# Mutating an antibody Fv against a Sinomicrobium copper chaperone

The target was a copper chaperone from Sinomicrobium, possibly just one domain of it. The site lay along a helix with both hydrophobic and charged side chains, together with nearby loops.

Target sequence: MKKEIPAIVEIFRTDITDPVRADICALVLSRHFPHAGIDFDLEDTDHILRIEDSDIDPEGIISVLKSMGITGDLL

Starting Fv: VH: QVQLQESGPGLVKPSQTLSLSCTVSGGSLIEDFVVWSWIRQYPGKGLEWIGYILYGEITRYNPSLKSRITISQHTSENQFSLKLNSVTVADTAVYYCARNPYDGDSYGAFDIWGQGTMVTVSS VL: QSVLTQPPSASGSPGQSVTISCTGTSSDVGIYDDVSWYQHHPGKAPKLIISERLKRISGVPDRFSGSKSGNTASLTVSGLQAEDEAEYYCSSYGPKIATVFGGGTKLTVL

The two are predicted to dock like this:
Amino acid sequence: MKKEIPAIVEIFRTDITDPVRADICALVLSRHFPHAGIDFDLEDTDHILRIEDSDIDPEGIISVLKSMGITGDLL
Amino acid sequence: QVQLQESGPGLVKPSQTLSLSCTVSGGSLIEDFVVWSWIRQYPGKGLEWIGYILYGEITRYNPSLKSRITISQHTSENQFSLKLNSVTVADTAVYYCARNPYDGDSYGAFDIWGQGTMVTVSS
Amino acid sequence: QSVLTQPPSASGSPGQSVTISCTGTSSDVGIYDDVSWYQHHPGKAPKLIISERLKRISGVPDRFSGSKSGNTASLTVSGLQAEDEAEYYCSSYGPKIATVFGGGTKLTVL
Repeated sequence: MKKEIPAIVEIFRTDITDPVRADICALVLSRHFPHAGIDFDLEDTDHILRIEDSDIDPEGIISVLKSMGITGDLL
Repeated sequence: QVQLQESGPGLVKPSQTLSLSCTVSGGSLIEDFVVWSWIRQYPGKGLEWIGYILYGEITRYNPSLKSRITISQHTSENQFSLKLNSVTVADTAVYYCARNPYDGDSYGAFDIWGQGTMVTVSS
Repeated sequence: QSVLTQPPSASGSPGQSVTISCTGTSSDVGIYDDVSWYQHHPGKAPKLIISERLKRISGVPDRFSGSKSGNTASLTVSGLQAEDEAEYYCSSYGPKIATVFGGGTKLTVL
């Protein structure tokens, strides 16, 4: 197996409450960060967005969320 | 103006696969921030969401039907489809396709519906 | 699964007002900002009348209005007309299901 760079995980609180808005958000994020793993936990009261990638720019993530009218905070 | 039309067989035998198509006219199936959905109405009962396809890539299905559903996009024909496997009499319903935009004044709602097609599951 | 509860029927005389309620019955589906309302005449496609956050759709008469209090959304039809006789459905969502419909209300204009 070839050596992989370890993945970094960042967790964000969001104001997304429904699965459709989450799917749209994931699609937009995946286009800006094409190698990222993107997951939501909407049952969590913080409406968690989890990003997994070899390198993450949290301010970049928050900026993309803001462009979609979504509030996101790094936890 | 965008219009939707369902097509497919009106009668399906138990245990077979129900296959329906929705043709989009007056607009493009490839449209940013639009979710394309299937909804059905049982005789004498309310509406049930079946599932959707987003941007030809992401599908979500009603958990109660998930194991039997496939929704697909057919871009060259400006259509999307529903397959429901292993049907029973309980799947007898009027089936609608619907447009669900996530921009503009109709944000998050089903703003355009097909006229519906009756599907009867019977021996 | 969570169900949105609507009264099965409602009625009013021409010119009066009628209010149809839509109540979430589970913590999984809340009635917050994201409720939509549909009018369904027999033999026709459902028609969107109120989108999310109580926004009335262009071309829908202003006698149709939506409101919300707690876990209950309401559709009010004022100045009732014969053409308002139809079934009315609310719709919302939950964390695990993209769309849930209420059971529907048959509105009769007397």

Numbering runs sequentially along each chain, without an antibody scheme. Nothing was measured experimentally; all structures and binding effects were computational predictions.

## CDR-H2 and the target helix

Trial 1, heavy-chain L54W + Y55Q with light-chain E52D, was predicted to make the starting design much less potent. In CDR-H2, L54 had rested on target D23 and I24, and Y55 on L27 and R31, while E52 in CDR-L2 paired with target R21. The variant had no reliable pose. Crowding by tryptophan or aspartate's shorter reach could have contributed.

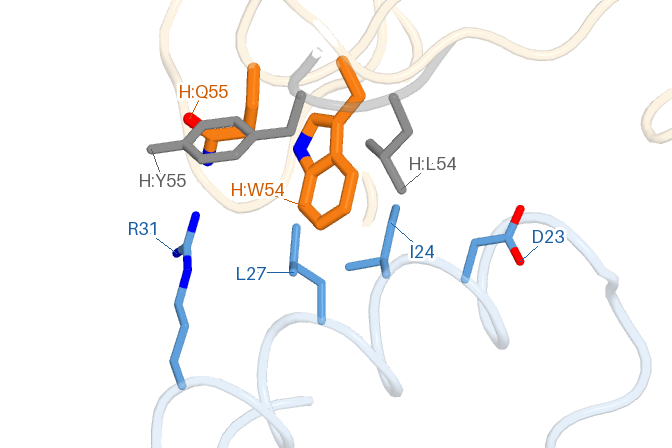
Heavy-chain L54W + Y55Q beside target D23, I24, L27 and R31, with old side chains gray, new ones orange and target residues blue. Throughout, dashed lines are the polar contacts of just the one model drawn; a bond that most other predictions lack is treated as absent in the text.

In trial 2, heavy-chain I58V + Y102P with light-chain A98N, predicted binding deteriorated sharply, leaving no trustworthy pose. I58 had packed against target D23, and A98 in CDR-L3 only grazed P19 and V20. Y102 in CDR-H3 had covered target V20, R21 and I24, so trading its ring for a backbone-constraining proline was a plausible, unisolated cause.

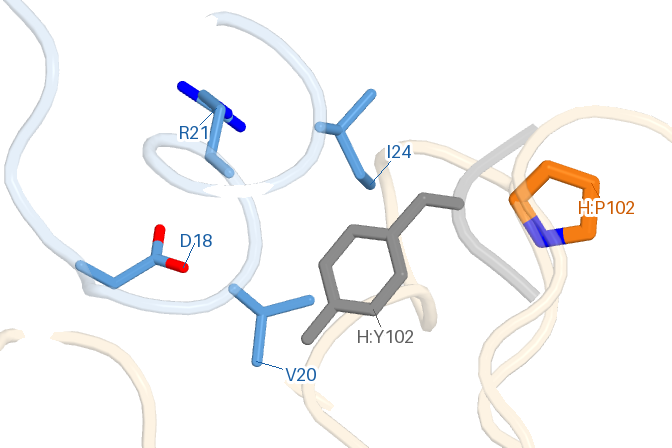
Heavy-chain Y102P with target D18, V20, R21 and I24.

Next to the working design, trial 3's heavy-chain Y52E + R60G with light-chain Y93N was modelled to bind far worse. Target D23 had received a hydrogen bond from Y52 and a salt bridge from R60, and Y93 had hydrogen-bonded to target T17. No dependable pose emerged, perhaps because removing a positive partner and adding a negative one suited an aspartate poorly.

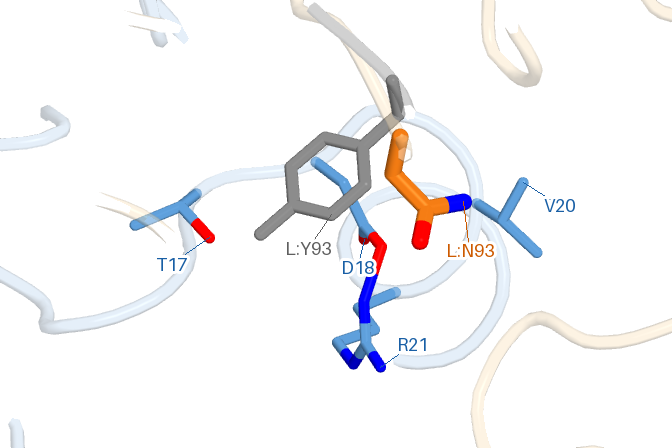
Light-chain Y93N, laid onto the earlier design's pose, with target T17, D18, V20 and R21.

## CDR-L3 and CDR-H3 at the start of the helix

The computed effect of trial 4, heavy-chain Y55Q with light-chain Y93P + I97F, was weaker binding. Q55 kept target L27 but lost R31, P93 kept D18 but lost T17, and F97 remained as peripheral as isoleucine. Light-chain E52 also lost its salt bridge, and light-chain P95 let go of target L42 and E43. Those losses apparently outweighed a new contact between heavy-chain F33 and target V28.

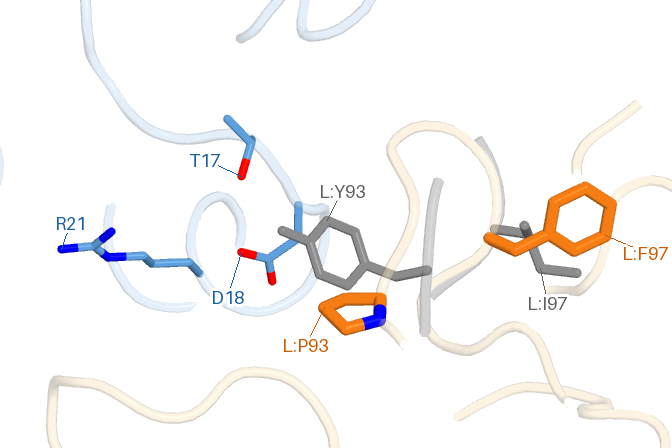
Light-chain Y93P + I97F with target T17, D18 and R21.

With light-chain G94A alone, trial 5 likely ranked below the working design as a binder. Both residues merely brushed target P19, so the contacts offered no explanation.

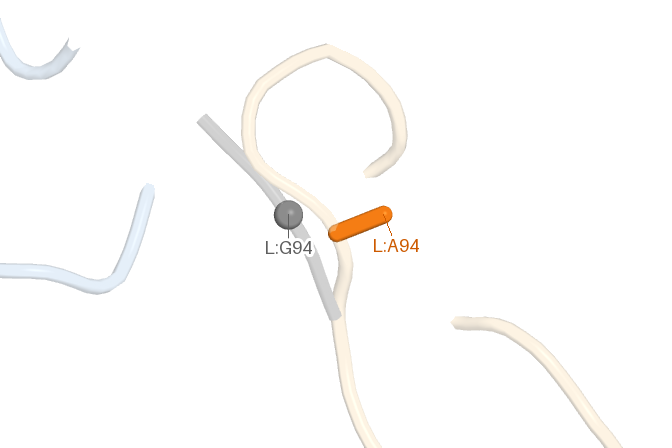
Light-chain G94A, with no target residue close enough to draw.

The short version for trial 6, heavy-chain Y102F, was that predicted binding fell. The ring still covered target V20, R21 and I24, but light-chain Y93 lost its hydrogen bond and packing with target T17. The hydroxyl seemed to matter, perhaps by influencing how the Fv sat.

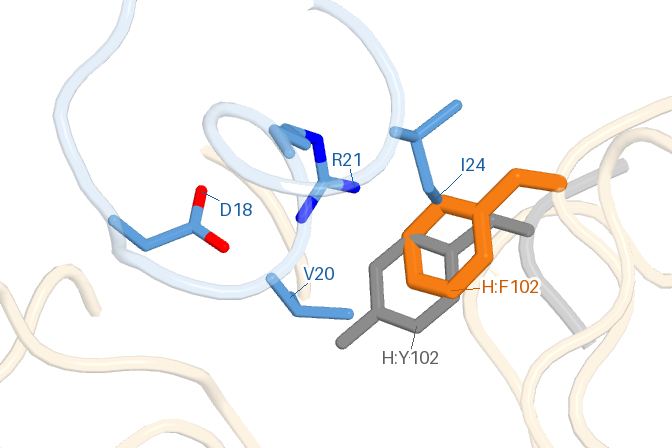
Heavy-chain Y102F with target D18, V20, R21 and I24.

## The L27 and R31 edge and the light-chain rim

Trial 7, heavy-chain Y55N, was predicted to render the Fv far more potent, and it became the working design. Asparagine kept target L27 and gave up R31, which now formed a salt bridge with heavy-chain D32 in CDR-H1. Heavy-chain V35 also reached target V20. Removing the ring may have made room for that charge pair. Glutamine had not produced it, though it was longer and only tried alongside other mutations.

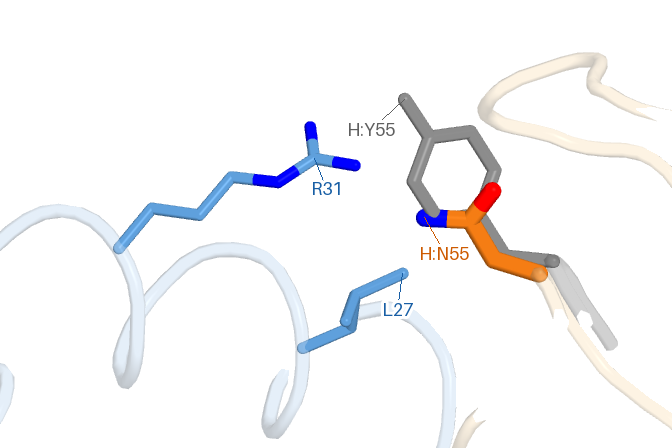
Heavy-chain Y55N with target L27 and R31.

For trial 8, heavy-chain D32E with light-chain D34Q + G94F, modelled binding deteriorated. E32 lay against target L27 and no longer paired with R31, suggesting that length mattered as well as charge. In CDR-L1, D34 had drifted from its original salt bridge with target R21, and Q34 now hydrogen-bonded to T17 and D18. Light-chain Y93, however, lost target T17, and F94 remained marginal.

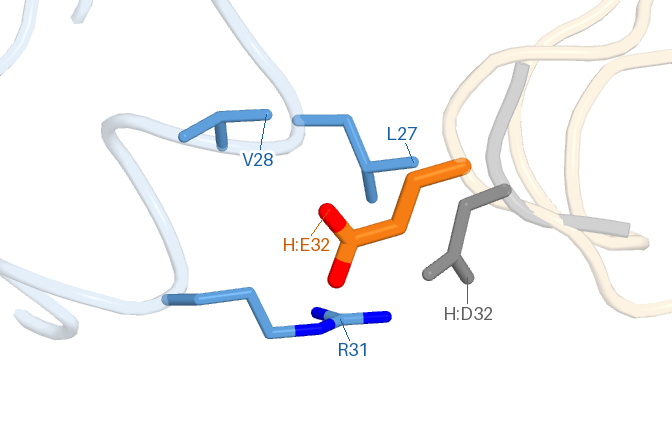
Heavy-chain D32E with target L27, V28 and R31.

Next to the working design, trial 9's light-chain G94L was predicted to bind about equally well and was not kept. Leucine only skimmed target P19. Since the smaller alanine had hurt in an earlier background, no simple size rule fitted.

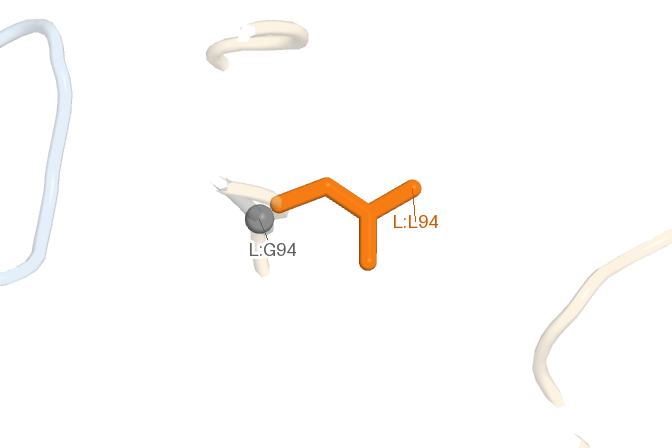
Light-chain G94L, with no target residue near enough to show.

The computed effect of trial 10, light-chain D34N + K96S + A98R, was a large loss of binding, with no reliable pose. D34 had lacked a steady contact, but serine could not replace K96's salt bridge to target E43. Arginine also put bulk and charge where A98 had grazed target P19 and V20. Either could have been costly.

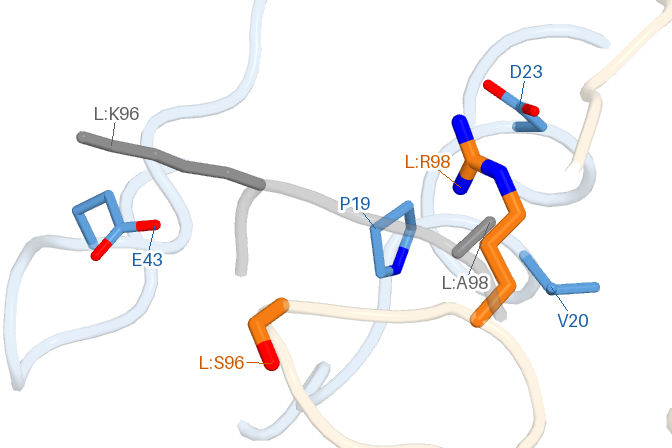
Light-chain A98R + K96S with target P19, V20, D23 and E43.

With heavy-chain Y52F + N55D + E57D, trial 11 likely ranked far below the working design as a binder, and its pose was uncertain. Phenylalanine lacked the hydroxyl that Y52 had offered target D23. N55 had packed on target L27 and E57 had brushed it, and two short acids may have suited that hydrophobic neighbor poorly.

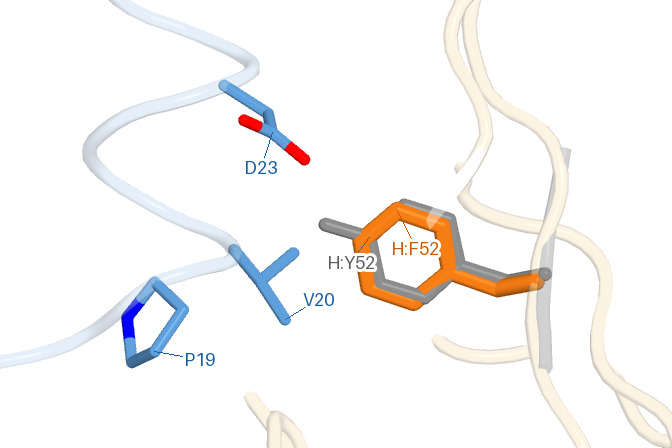
Heavy-chain Y52F, laid onto the earlier design's pose, with target P19, V20 and D23.

## The hydrophobic patch around V20 and I24

For trial 12, heavy-chain F33Y + G108V with light-chain G94N, the prediction was better binding, and all three mutations carried forward. In CDR-H1, F33 had touched target I24, whereas Y33 also reached V28 and M68. V108 in CDR-H3 packed on target V20, where glycine had made no steady contact, and N94 stayed peripheral.

Heavy-chain Y52 and Y102 gained hydrogen bonds to the backbone of target P19 and M68, respectively, while heavy-chain Y107 lost its bond to R21. Broader hydrophobic coverage plausibly helped, though no single mutation could be credited.

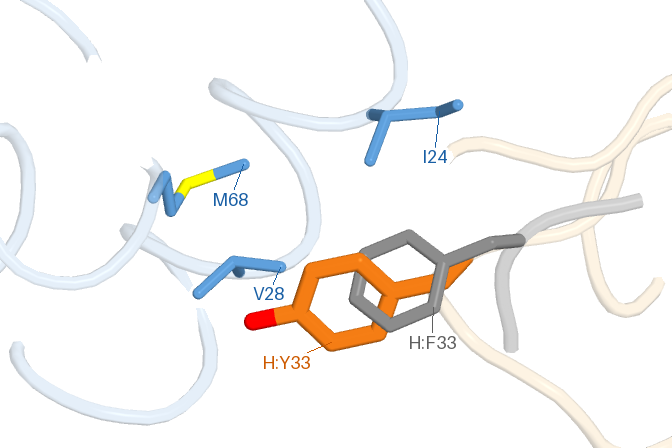
Heavy-chain F33Y with target I24, V28 and M68.

Trial 13, heavy-chain V108L with light-chain D34N + Y93H, was predicted to make the Fv more potent, and it became the working design. The longer leucine touched target R21 as well as V20, perhaps filling the space more fully. H93 kept target D18 but lost T17, which light-chain P95 picked up, and heavy-chain Y52 lost its backbone bond. N34 made no steady contact, and its acceptance here suggested it had not sunk trial 10 by itself.

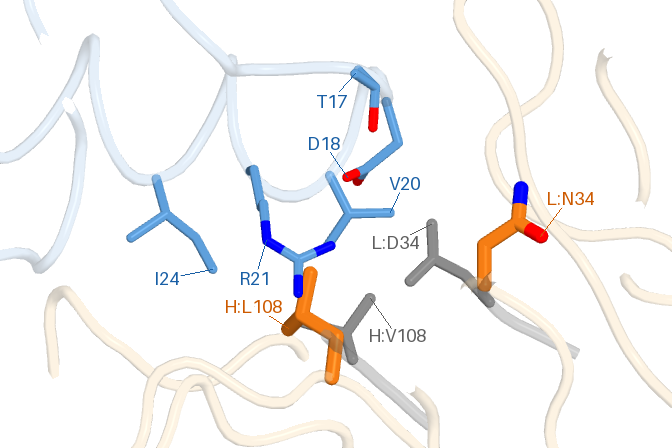
Heavy-chain V108L and light-chain D34N with target T17, D18, V20, R21 and I24.

## The loops flanking the helix

In trial 14, heavy-chain I58H + Y102F with light-chain I97Y, predicted binding deteriorated. H58 added a hydrogen bond to target D23, and Y97 still hardly touched P19. F102 retained its packing but could not hydrogen-bond to the backbone of target M68, and heavy-chain E57 lost the hold it had acquired on target L27 and R31. The result agreed with trial 6 in favoring tyrosine, although that trial predated the M68 bond.

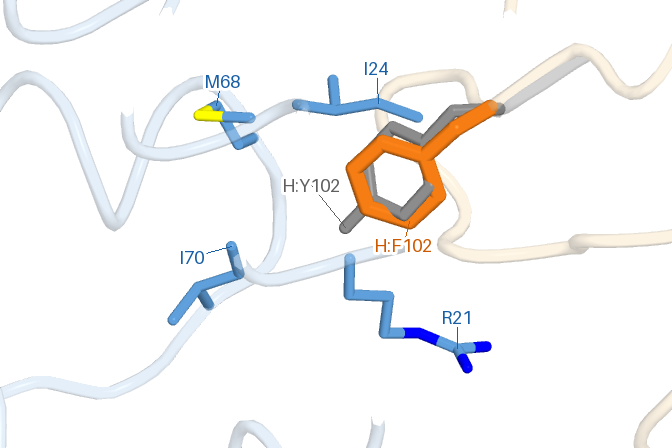
Heavy-chain Y102F with target R21, I24, M68 and I70.

Next to the working design, trial 15's light-chain Y32W + N94G + A98G was modelled to bind worse. W32 in CDR-L1 packed on target T17 as tyrosine had, and both glycines remained marginal. Despite new contacts elsewhere with target V20 and R21, light-chain P95 lost T17 and L42, and heavy-chain E57 lost L27. The glycines may have loosened CDR-L3.

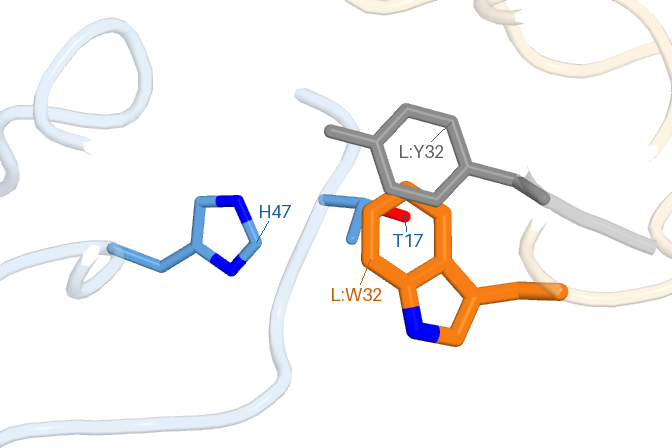
Light-chain Y32W with target T17 and H47.

The computed effect of trial 16, heavy-chain L108W with light-chain P95T + A98L, was much weaker binding, without a credible pose. Tryptophan and leucine both added bulk near target V20 and may have overcrowded it. Threonine also replaced the rigid proline that had rested on target T17, L42 and E43.

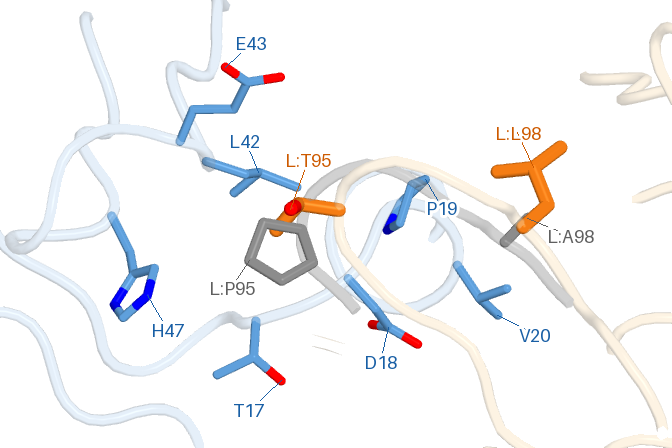
Light-chain P95T + A98L with target T17, D18, P19, V20, L42, E43 and H47.

With heavy-chain Y107F, trial 17 likely ranked alongside the working design as a binder, and it was not kept. Either ring only brushed target R21, so this CDR-H3 hydroxyl seemed dispensable by now. Light-chain Y32 gained target H47, while light-chain P95 lost E43.

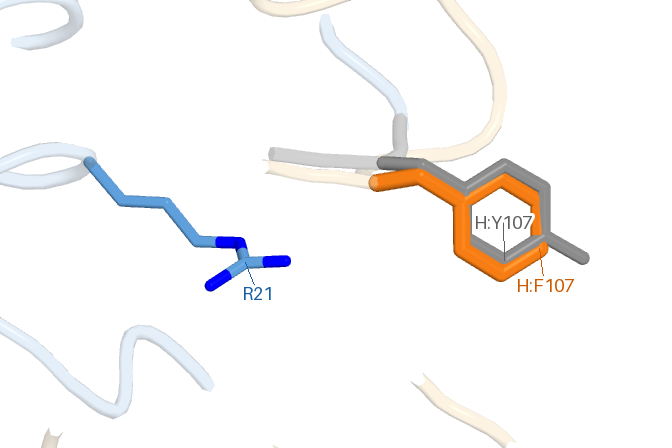
Heavy-chain Y107F with target R21.

## What the target wants from a binder

The best design came from trial 13. It carried heavy-chain F33Y + Y55N + G108L and light-chain D34N + Y93H + G94N, had a confidently modelled interface, and was predicted to bind far better than the start.

Final Fv: VH: QVQLQESGPGLVKPSQTLSLSCTVSGGSLIEDYVVWSWIRQYPGKGLEWIGYILNGEITRYNPSLKSRITISQHTSENQFSLKLNSVTVADTAVYYCARNPYDGDSYLAFDIWGQGTMVTVSS VL: QSVLTQPPSASGSPGQSVTISCTGTSSDVGIYDNVSWYQHHPGKAPKLIISERLKRISGVPDRFSGSKSGNTASLTVSGLQAEDEAEYYCSSHNPKIATVFGGGTKLTVL

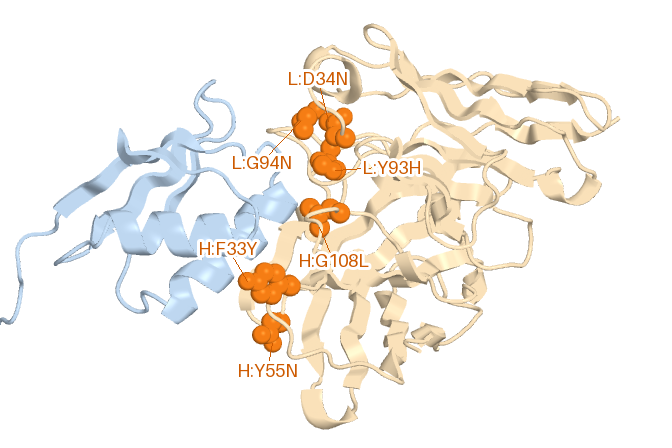
The final complex, with the target pale blue, the binder pale orange and side chains that differ from the start as orange spheres.

The predictions favored hydrophobic and aromatic coverage of target V20, I24, L27, V28 and M68, supplied by heavy-chain Y33, V35, L54, Y102 and L108. Heavy-chain position 102 did best as tyrosine, and position 108 appeared to suit a medium-sized aliphatic residue.

Around that patch, the favored design matched the target's charges. Target D23 took heavy-chain R60 and the hydroxyl of Y52, target R31 took heavy-chain D32 and E57, target R21 took light-chain E52, and target E43 took light-chain K96. Light-chain Y32, H93 and P95 covered the target's loops. The clearest single predicted gain came from a small, neutral asparagine at heavy-chain position 55.

The predictions argued against losing the heavy-chain Y102 hydroxyl or keeping the bulky tyrosine at heavy-chain position 55. More tentatively, because those mutations came in groups, they disfavored removing or resizing the charged partners, replacing light-chain P95, and crowding target V20 with very large side chains.